# Side-chain requirements of a minibinder against a bacterial DNA repair methyltransferase

The target, a bacterial methylated-DNA--[protein]-cysteine S-methyltransferase, has the sequence: MTDFSEEVYATVQRIPRGRIINYGGVAALVGNPRAARGVGYALSHLPSGTDVPWWRVVNRRGGISTSRFTGTAQTQRAILESEGVEFDDLGHASFERFGWDPYAA

The 67-residue starting minibinder has the sequence: QSEEQERMFKVMRRILKRDFGDDEIAEKYFDEAYREFKKRAKGKTLSDNQAAVLFAEIVFEVIEKNR

Predicted structure:
């Protein structure tokens, strides 16, 4: 397990229920703003049954990627909906409504 | 807890109703998924996150098995 992956997992763990952030946003928070694909890779290596809320990380349009790394798109969407996130007709959730702002105080 | 659980149940029942088109069939499969969830969770302490993922995965397994 790399230091980068551990930082990603710790950062993602901070995302509140019902809030979302994109892969680039996580990359920026861990101090490597160009590593959005590396965030995806780290999340794809999470074990089944993980407590890390990987479903709260979405693409920059607020949509769900078709990647198969830790679950299906159906599972990710269903869990986000159970947390109160809403998706439009294009399958995108609004960052204005549901985005996590880690700097808000 | 029960509020979050109720939302998950509502979402999953909606998905089952959409996929099978009948309330009785949807409830049958919901009950099957819930029984399987209880079986897999027996003797374990699951966080809310872990429980949500496990239950959702089981519901989709039941859907695929019966479509």
């Amino acid at each position: 397990m790399t230091d980068f992956s551990e930082e990603v997992y710790a950062t993602v763990q901070r995302i509140p229920r019902g809030r979302i952030i994109n892969y680039g946003g996580v990359a920026a928070l861990v101090g490597n703003p160009r590593a959005a694909r590396g965030v995806g890779y780290a999340l794809s290596h999470l074990p089944s049954g993980t407590d890390v809320p990987w479903w709260r990380v979405v693409n920059r349009r607020g949509g769900i990627s078709t990647s198969r790394f830790t679950g299906t798109a159906q599972t990710q969407r269903a869990i986000l909906e159970s947390e109160g996130v809403e998706f439009d007709d294009l399958g995108h959730a609004s960052f204005e409504r549901f985005g996590w702002d880690p700097y808000a105080a | 807890q029960s509020e979050e659980q109720e939302r998950m149940f509502k979402v999953m029942r909606r998905i089952l109703k959409r996929d099978f088109g009948d309330d009785e069939i949807a409830e049958k499969y919901f009950d099957e998924a819930y029984r399987e969830f209880k079986k897999r969770a027996k003797g374990k302490t699951l966080s809310d996150n872990q429980a949500a993922v496990l239950f959702a995965e089981i519901v989709f397994e039941v859907i695929e098995k019966n479509r």

The site combines a helical stretch of the target, from Gln74 to Glu83, with Trp55, Arg56 and loop residues including Arg17, Gly49 and Asp51. From the binder's first helix, Glu4 forms a salt bridge with target Arg17, while Arg7, Met8 and Val11 gather around target Ser82. From its third helix, Val53, Ala56 and Phe60 lie along the same helical stretch. Binder Ser47, Asn49 and Gln50 hydrogen-bond to the target loop carrying Asp51, and binder Asp48 pairs with target Arg17.

All structures are models, and every statement about binding is a prediction drawn from them, not a measurement. Each trial applies one or more replacements to the parent sequence, the best design up to that point.

## 1. A52W

The predicted result of A52W is much poorer binding. Binder Ala52, in the third helix, only grazes target Ile79, and with tryptophan there the model finds no reliable docked arrangement. The gap beside the alanine is probably too small for an indole ring.

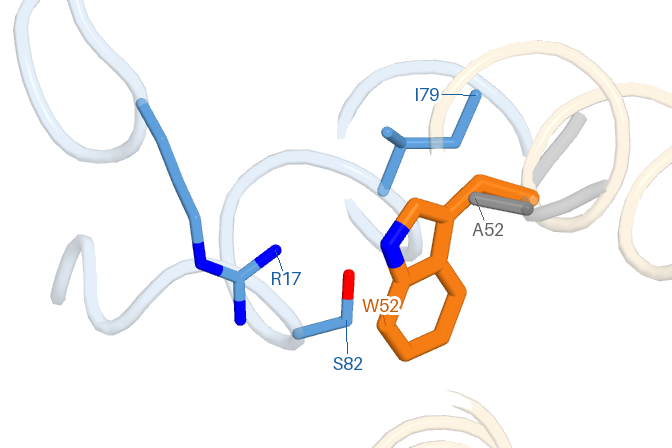
A52W near target Arg17, Ile79 and Ser82, with the old side chain in gray, the new one in orange and target residues in blue. These views use one predicted model apiece and draw its polar contacts as dashes; the description keeps to bonds found in a majority of the models.

## 2. E4Q+Q50Y

Between the parent sequence and the E4Q+Q50Y variant, neither is clearly the better predicted binder. Gln4 exchanges the salt bridge with target Arg17 for a hydrogen bond. Tyr50 rests against target Gly49 but gives up glutamine's hydrogen bond to that backbone. Elsewhere, binder Val53 gains contact with target Trp54, and binder Asn49 loses its bond to target Arg56. Gains and losses may offset one another, and the parent sequence stays.

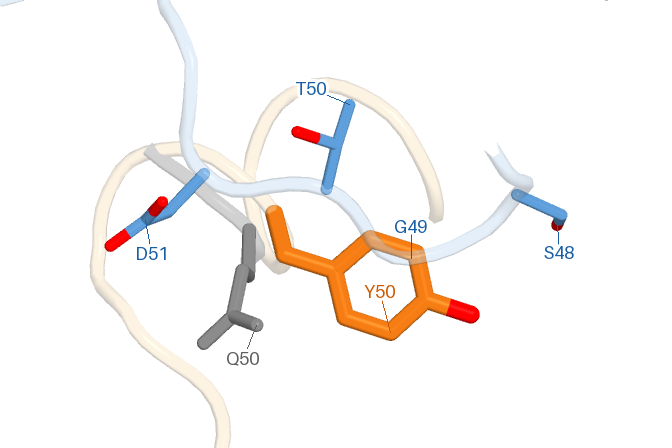
Q50Y beside target Ser48, Gly49, Thr50 and Asp51.

## 3. Q50K

Following Q50K, the complex is predicted to be less stable. Lysine lies along target Gly49, Thr50 and Asp51, but the hydrogen bond to the Gly49 backbone disappears. Since the tyrosine variant also lacks that bond, the added charge may be part of the cost, despite the acidic Asp51 nearby.

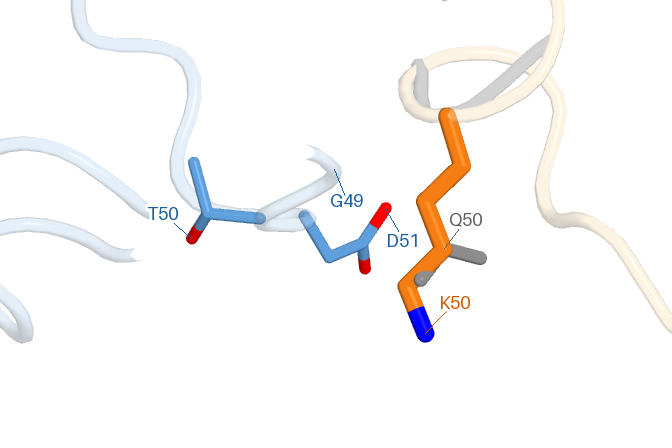
Q50K beside target Gly49, Thr50 and Asp51.

## 4. A56V

The sequence containing A56V is predicted to bind more tightly and becomes the parent sequence. Binder Ala56 touches only target Ile79, whereas valine also reaches Thr75. Its additional methyl groups plausibly fill spare room against the target helix, outweighing the contact that binder Met8 loses with Ile79.

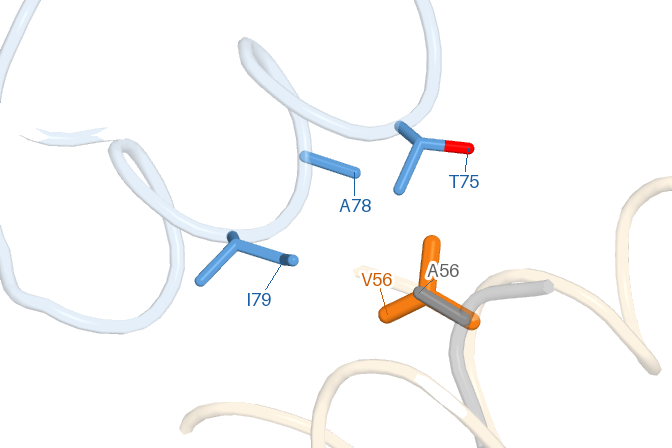
A56V against target Thr75, Ala78 and Ile79.

## 5. N49R+F60Y

For predicted binding, N49R+F60Y is very harmful, and no dependable pose emerges. In the parent sequence, Asn49 hydrogen-bonds to the backbone of target Asp51 and nestles against Trp55, while Phe60 covers target Gln74 and Ala78. A long cation may fit badly near target Arg56, but this trial cannot separate the two replacements.

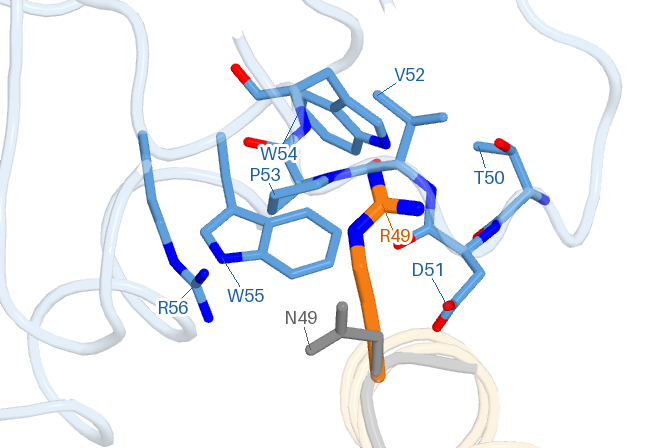
N49R, overlaid on the earlier design's pose, with target residues Thr50 through Arg56.

## 6. E57K+F60I

E57K+F60I gives much poorer predicted binding, again without a credible pose. One replacement reverses the charge of binder Glu57, which only brushes target Thr75. The other removes the aromatic ring from target Gln74 and Ala78. The ring's closer involvement makes it the likelier cause, although the pairing leaves this open.

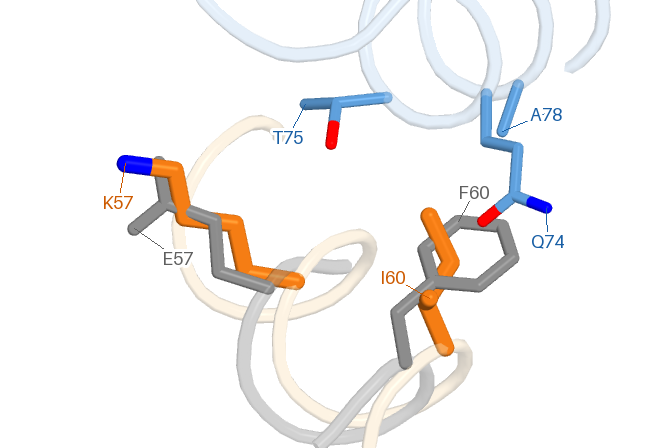
E57K and F60I near target Gln74, Thr75 and Ala78.

## 7. F60V

Of the parent sequence and the F60V variant, the parent is by far the better predicted binder. The variant cannot be placed on the target with confidence. Valine is nonpolar but short, and presumably cannot span target Gln74 and Ala78 as the phenyl ring does.

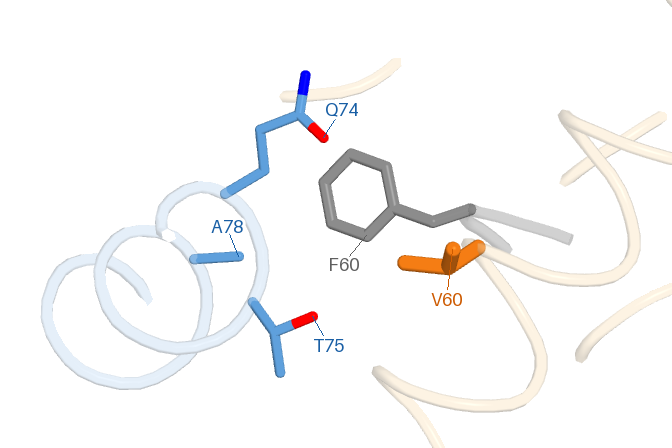
F60V facing target Gln74, Thr75 and Ala78.

## 8. I15S+S47H

Following I15S+S47H, the modelled complex is far less stable and has no well-defined pose. Binder Ile15, in the first helix, lightly touches target Ala78, and the loop residue Ser47 hydrogen-bonds to target Asp51. Serine at 15 could weaken the binder's hydrophobic packing, or histidine could be too bulky at 47; neither is tested alone.

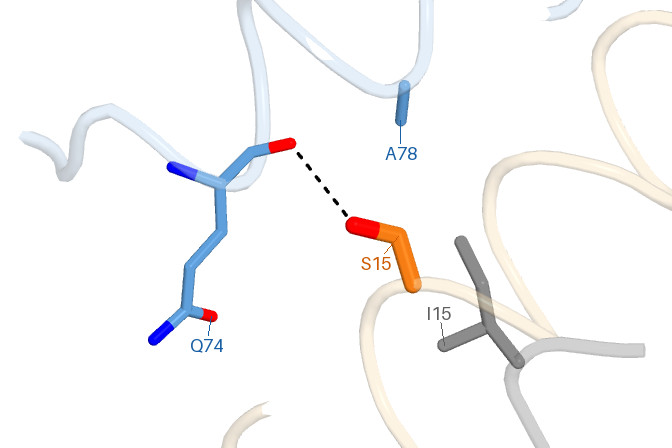
I15S near target Gln74 and Ala78.

## 9. E57S

The sequence containing E57S is expected to bind about as tightly as the parent sequence, which is retained. The glancing contact between binder Glu57 and target Thr75 disappears, and serine makes no lasting contact in its place. The glutamate therefore appears to contribute little.

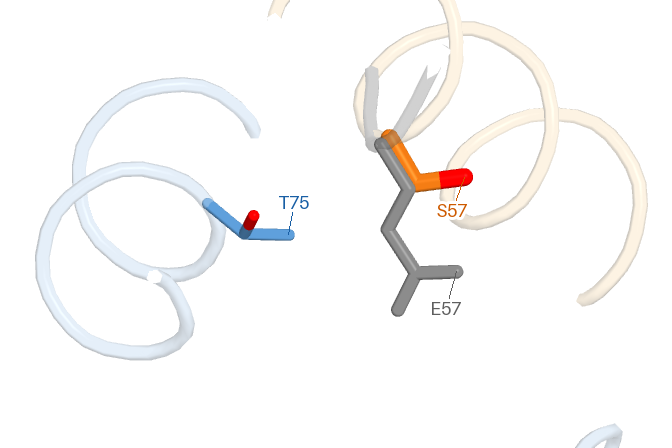
E57S near target Thr75.

## 10. E4N+I15V

For predicted binding, E4N+I15V is essentially inconsequential and is not carried forward. Asn4, like glutamine earlier, keeps contact with target Arg17 through a hydrogen bond instead of a salt bridge. Val15 loses the marginal contact with target Ala78. Neither the charge at position 4 nor that contact seems essential.

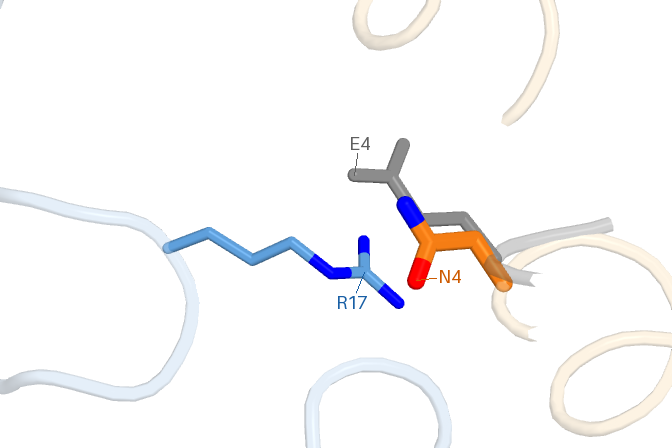
E4N beside target Arg17.

## 11. Q50E

The prediction for Q50E is much poorer binding, with no trustworthy pose. Glutamate resembles glutamine in shape, but cannot donate a hydrogen bond to the backbone of target Gly49, and it brings negative charge close to target Asp51. Together with the lysine and tyrosine variants, this suggests that binder position 50 prefers a neutral side chain.

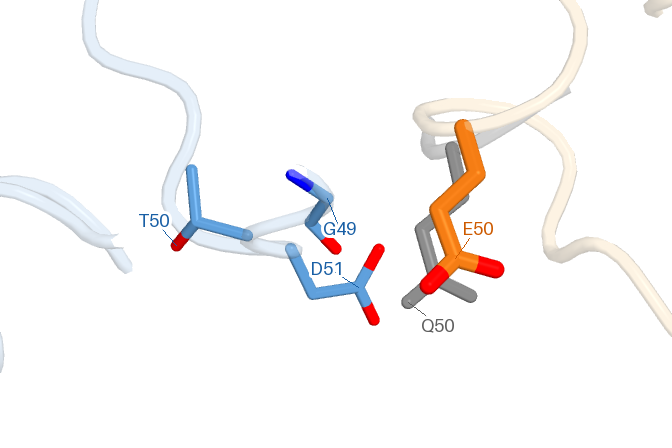
Q50E beside target Gly49, Thr50 and Asp51.

## 12. F60Y

When F60Y is tried alone, the parent sequence is much the better predicted binder. Tyrosine keeps contact with target Gln74 but loses Ala78. Binder Arg7 also leaves target Ser82, and a new salt bridge from binder Arg18 to target Glu81 does not compensate. The added hydroxyl may displace the ring, and this replacement could alone account for the outcome of trial 5.

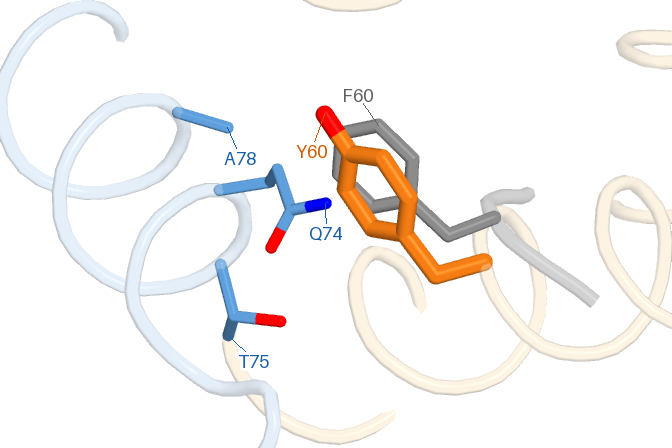
F60Y facing target Gln74, Thr75 and Ala78.

## 13. F60I

Following F60I alone, the complex is predicted to be far less stable. Isoleucine, like tyrosine, retains target Gln74 and loses Ala78. The first helix also rearranges its contacts: binder Met12 and Ile15 take over from Arg7, Met8 and Val11 at target Ser82 and Glu81. Phenylalanine's flat, nonpolar ring thus seems to hold the binder in register, and E57K is not needed to explain trial 6.

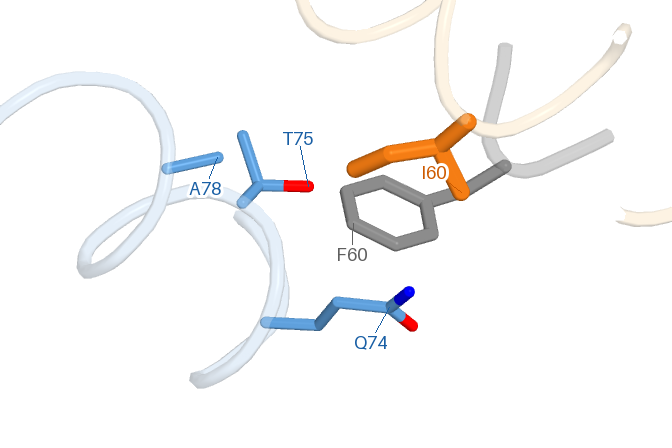
F60I facing target Gln74, Thr75 and Ala78.

## 14. V56I

The sequence containing V56I binds more tightly in the model and becomes the parent sequence. Isoleucine keeps target Ile79 and exchanges Thr75 for Ala78, while binder Asn49 loses its hydrogen bond to the backbone of target Asp51. The progression from alanine through valine to isoleucine suggests that this hydrophobic patch rewards fuller packing.

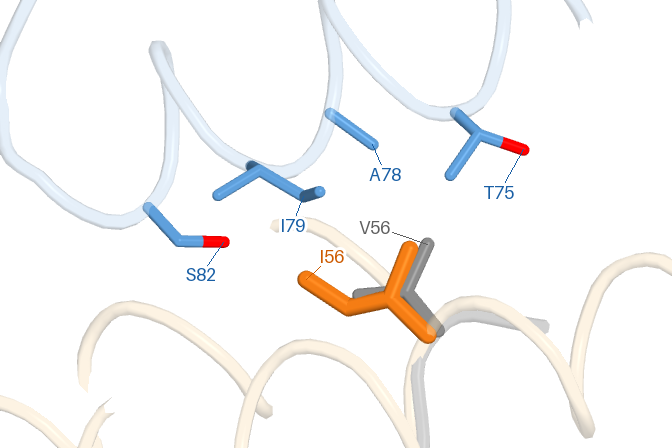
V56I against target Thr75, Ala78, Ile79 and Ser82.

## 15. R7L+S47T

For predicted binding, R7L+S47T is beneficial, and both replacements enter the parent sequence. Binder Arg7 touches target Ser82 and Gly84; leucine keeps only Ser82 and removes a positive charge from the vicinity of target Arg17. Thr47 preserves serine's hydrogen bond to target Asp51 and adds packing against it. Binder Asn49 regains its bond to the Asp51 backbone, while Glu4 loses its salt bridge. Either replacement, or both, could be responsible for the gain.

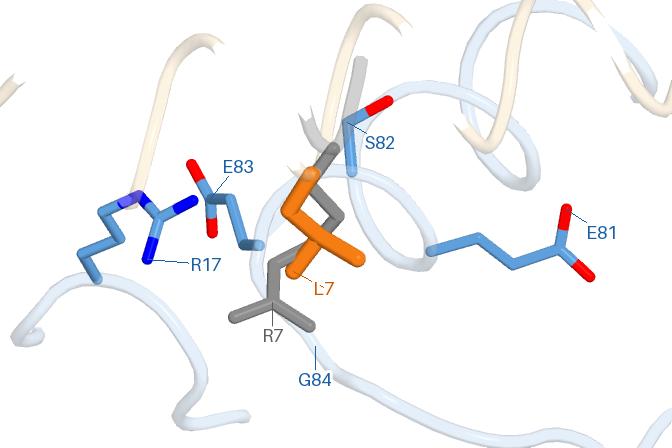
R7L with target Arg17, Glu81, Ser82, Glu83 and Gly84.

## 16. E4P

E4P leaves predicted binding largely unaffected and is not adopted. Binder Glu4 now merely rests against target Arg17, and proline does the same. Proline is often accommodated in the first turn of a helix, which may explain the tolerance.

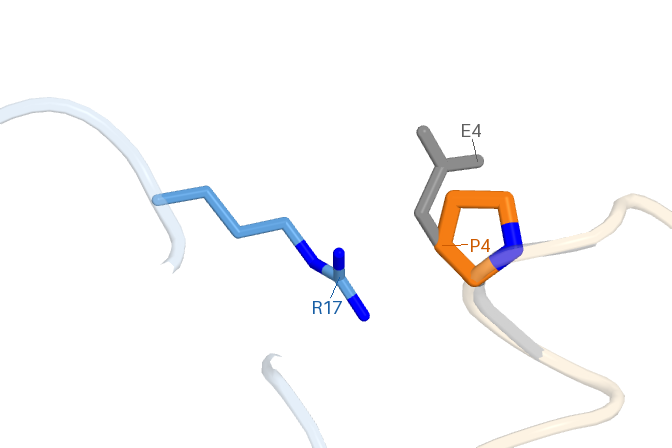
E4P beside target Arg17.

## 17. N66H

Of the parent sequence and the N66H variant, the parent is the stronger predicted binder by a wide margin. Position 66 lies at the end of the binder's third helix, where neither asparagine nor histidine makes persistent contact with the target. The contacts do not explain this result.

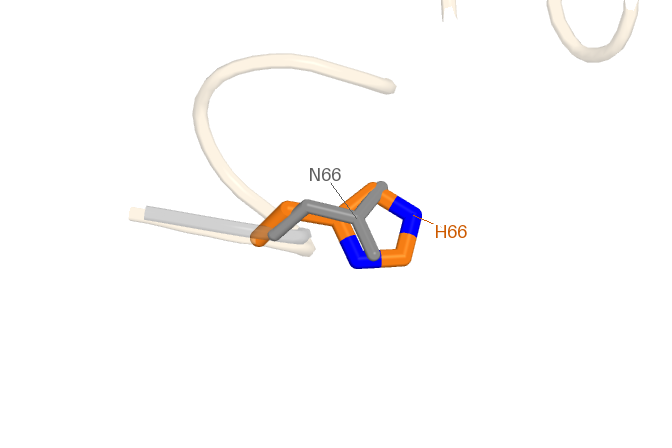
N66H, with no target residue close enough to be drawn.

## 18. L7R+I56V

Following L7R+I56V, which restores two earlier residues, the modelled complex is less stable. Arg7 hydrogen-bonds to the backbone of target Ser82 and touches Glu83 and Gly84, but sits near the like charge of target Arg17. Val56 shifts from target Ala78 back to Thr75, and binder Asn49 loses its bond to target Arg56. Trial 14 suggests that valine accounts for at least part of the loss; repulsion at position 7 may add to it.

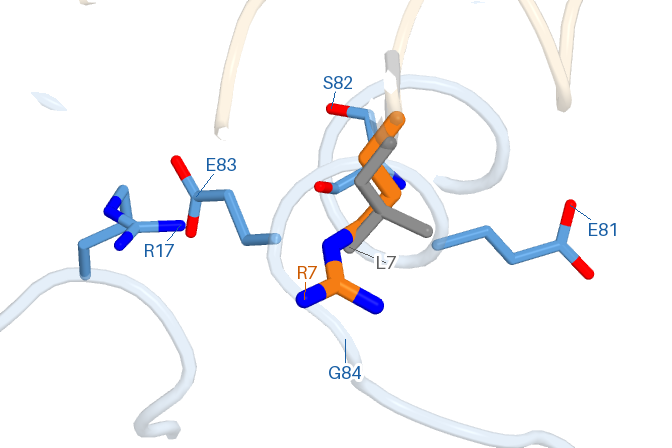
L7R with target Arg17, Glu81, Ser82, Glu83 and Gly84.

## 19. E4I

The sequence containing E4I is predicted to bind far more loosely, with no reliable pose. Binder Glu4 lies against target Arg17, but loss of its charge is an unlikely cause, because the glutamine, asparagine and proline variants are tolerated. A branched hydrophobic side chain may fit poorly here, although the contacts do not establish why.

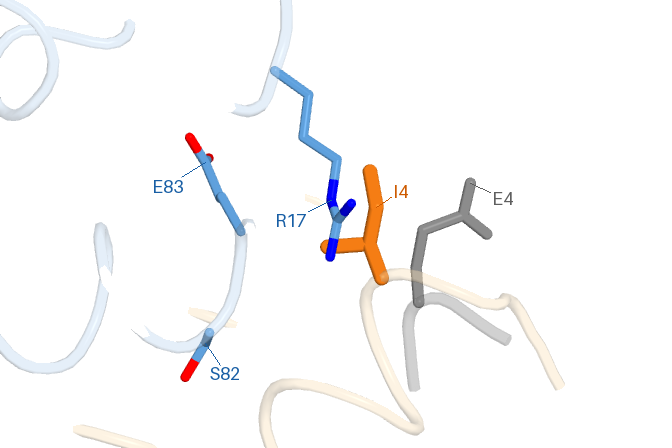
E4I, overlaid on the earlier design's pose, with target Arg17, Ser82 and Glu83.

## The resulting design and the preferences of the site

The best design, from trial 15, differs from the start by R7L+S47T+A56I. It has a confidently modelled interface and far better predicted binding than the starting minibinder.

Its sequence is: QSEEQELMFKVMRRILKRDFGDDEIAEKYFDEAYREFKKRAKGKTLTDNQAAVLFIEIVFEVIEKNR

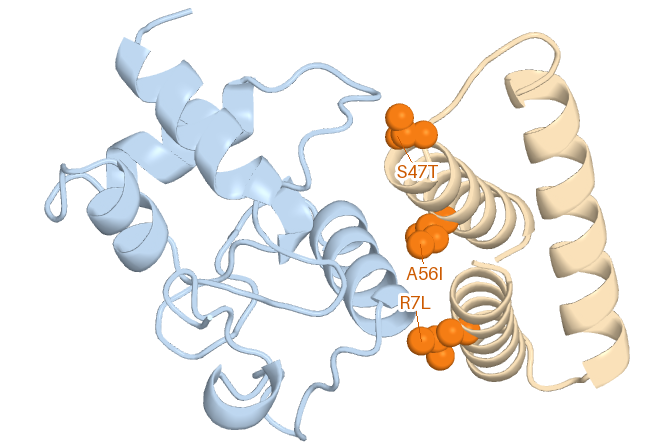
The whole final complex, with the target in pale blue, the binder in pale orange and the side chains changed by R7L+S47T+A56I as orange spheres.

The predictions favor closely fitted nonpolar side chains along the target helix: phenylalanine at binder position 60, across target Gln74, Thr75 and Ala78, and isoleucine at 56, against target Ala78 and Ile79. Binder Val53 extends this surface to target Trp55, while Leu7, Met8 and Val11 cover target Ser82 and Glu81. At the target loop, they favor neutral hydrogen-bonding residues, with binder Thr47 and Asn49 engaging target Asp51, Asn49 also reaching Arg56, and Gln50 bonding to the Gly49 backbone. Leu7 and Thr47 are supported only as a pair.

Binder positions 4 and 57 appear not to need their negative charge. The predictions argue against tryptophan at 52, either charge at 50, and valine, isoleucine or tyrosine at 60. For less evident reasons, they also disfavor isoleucine at 4 and histidine at 66.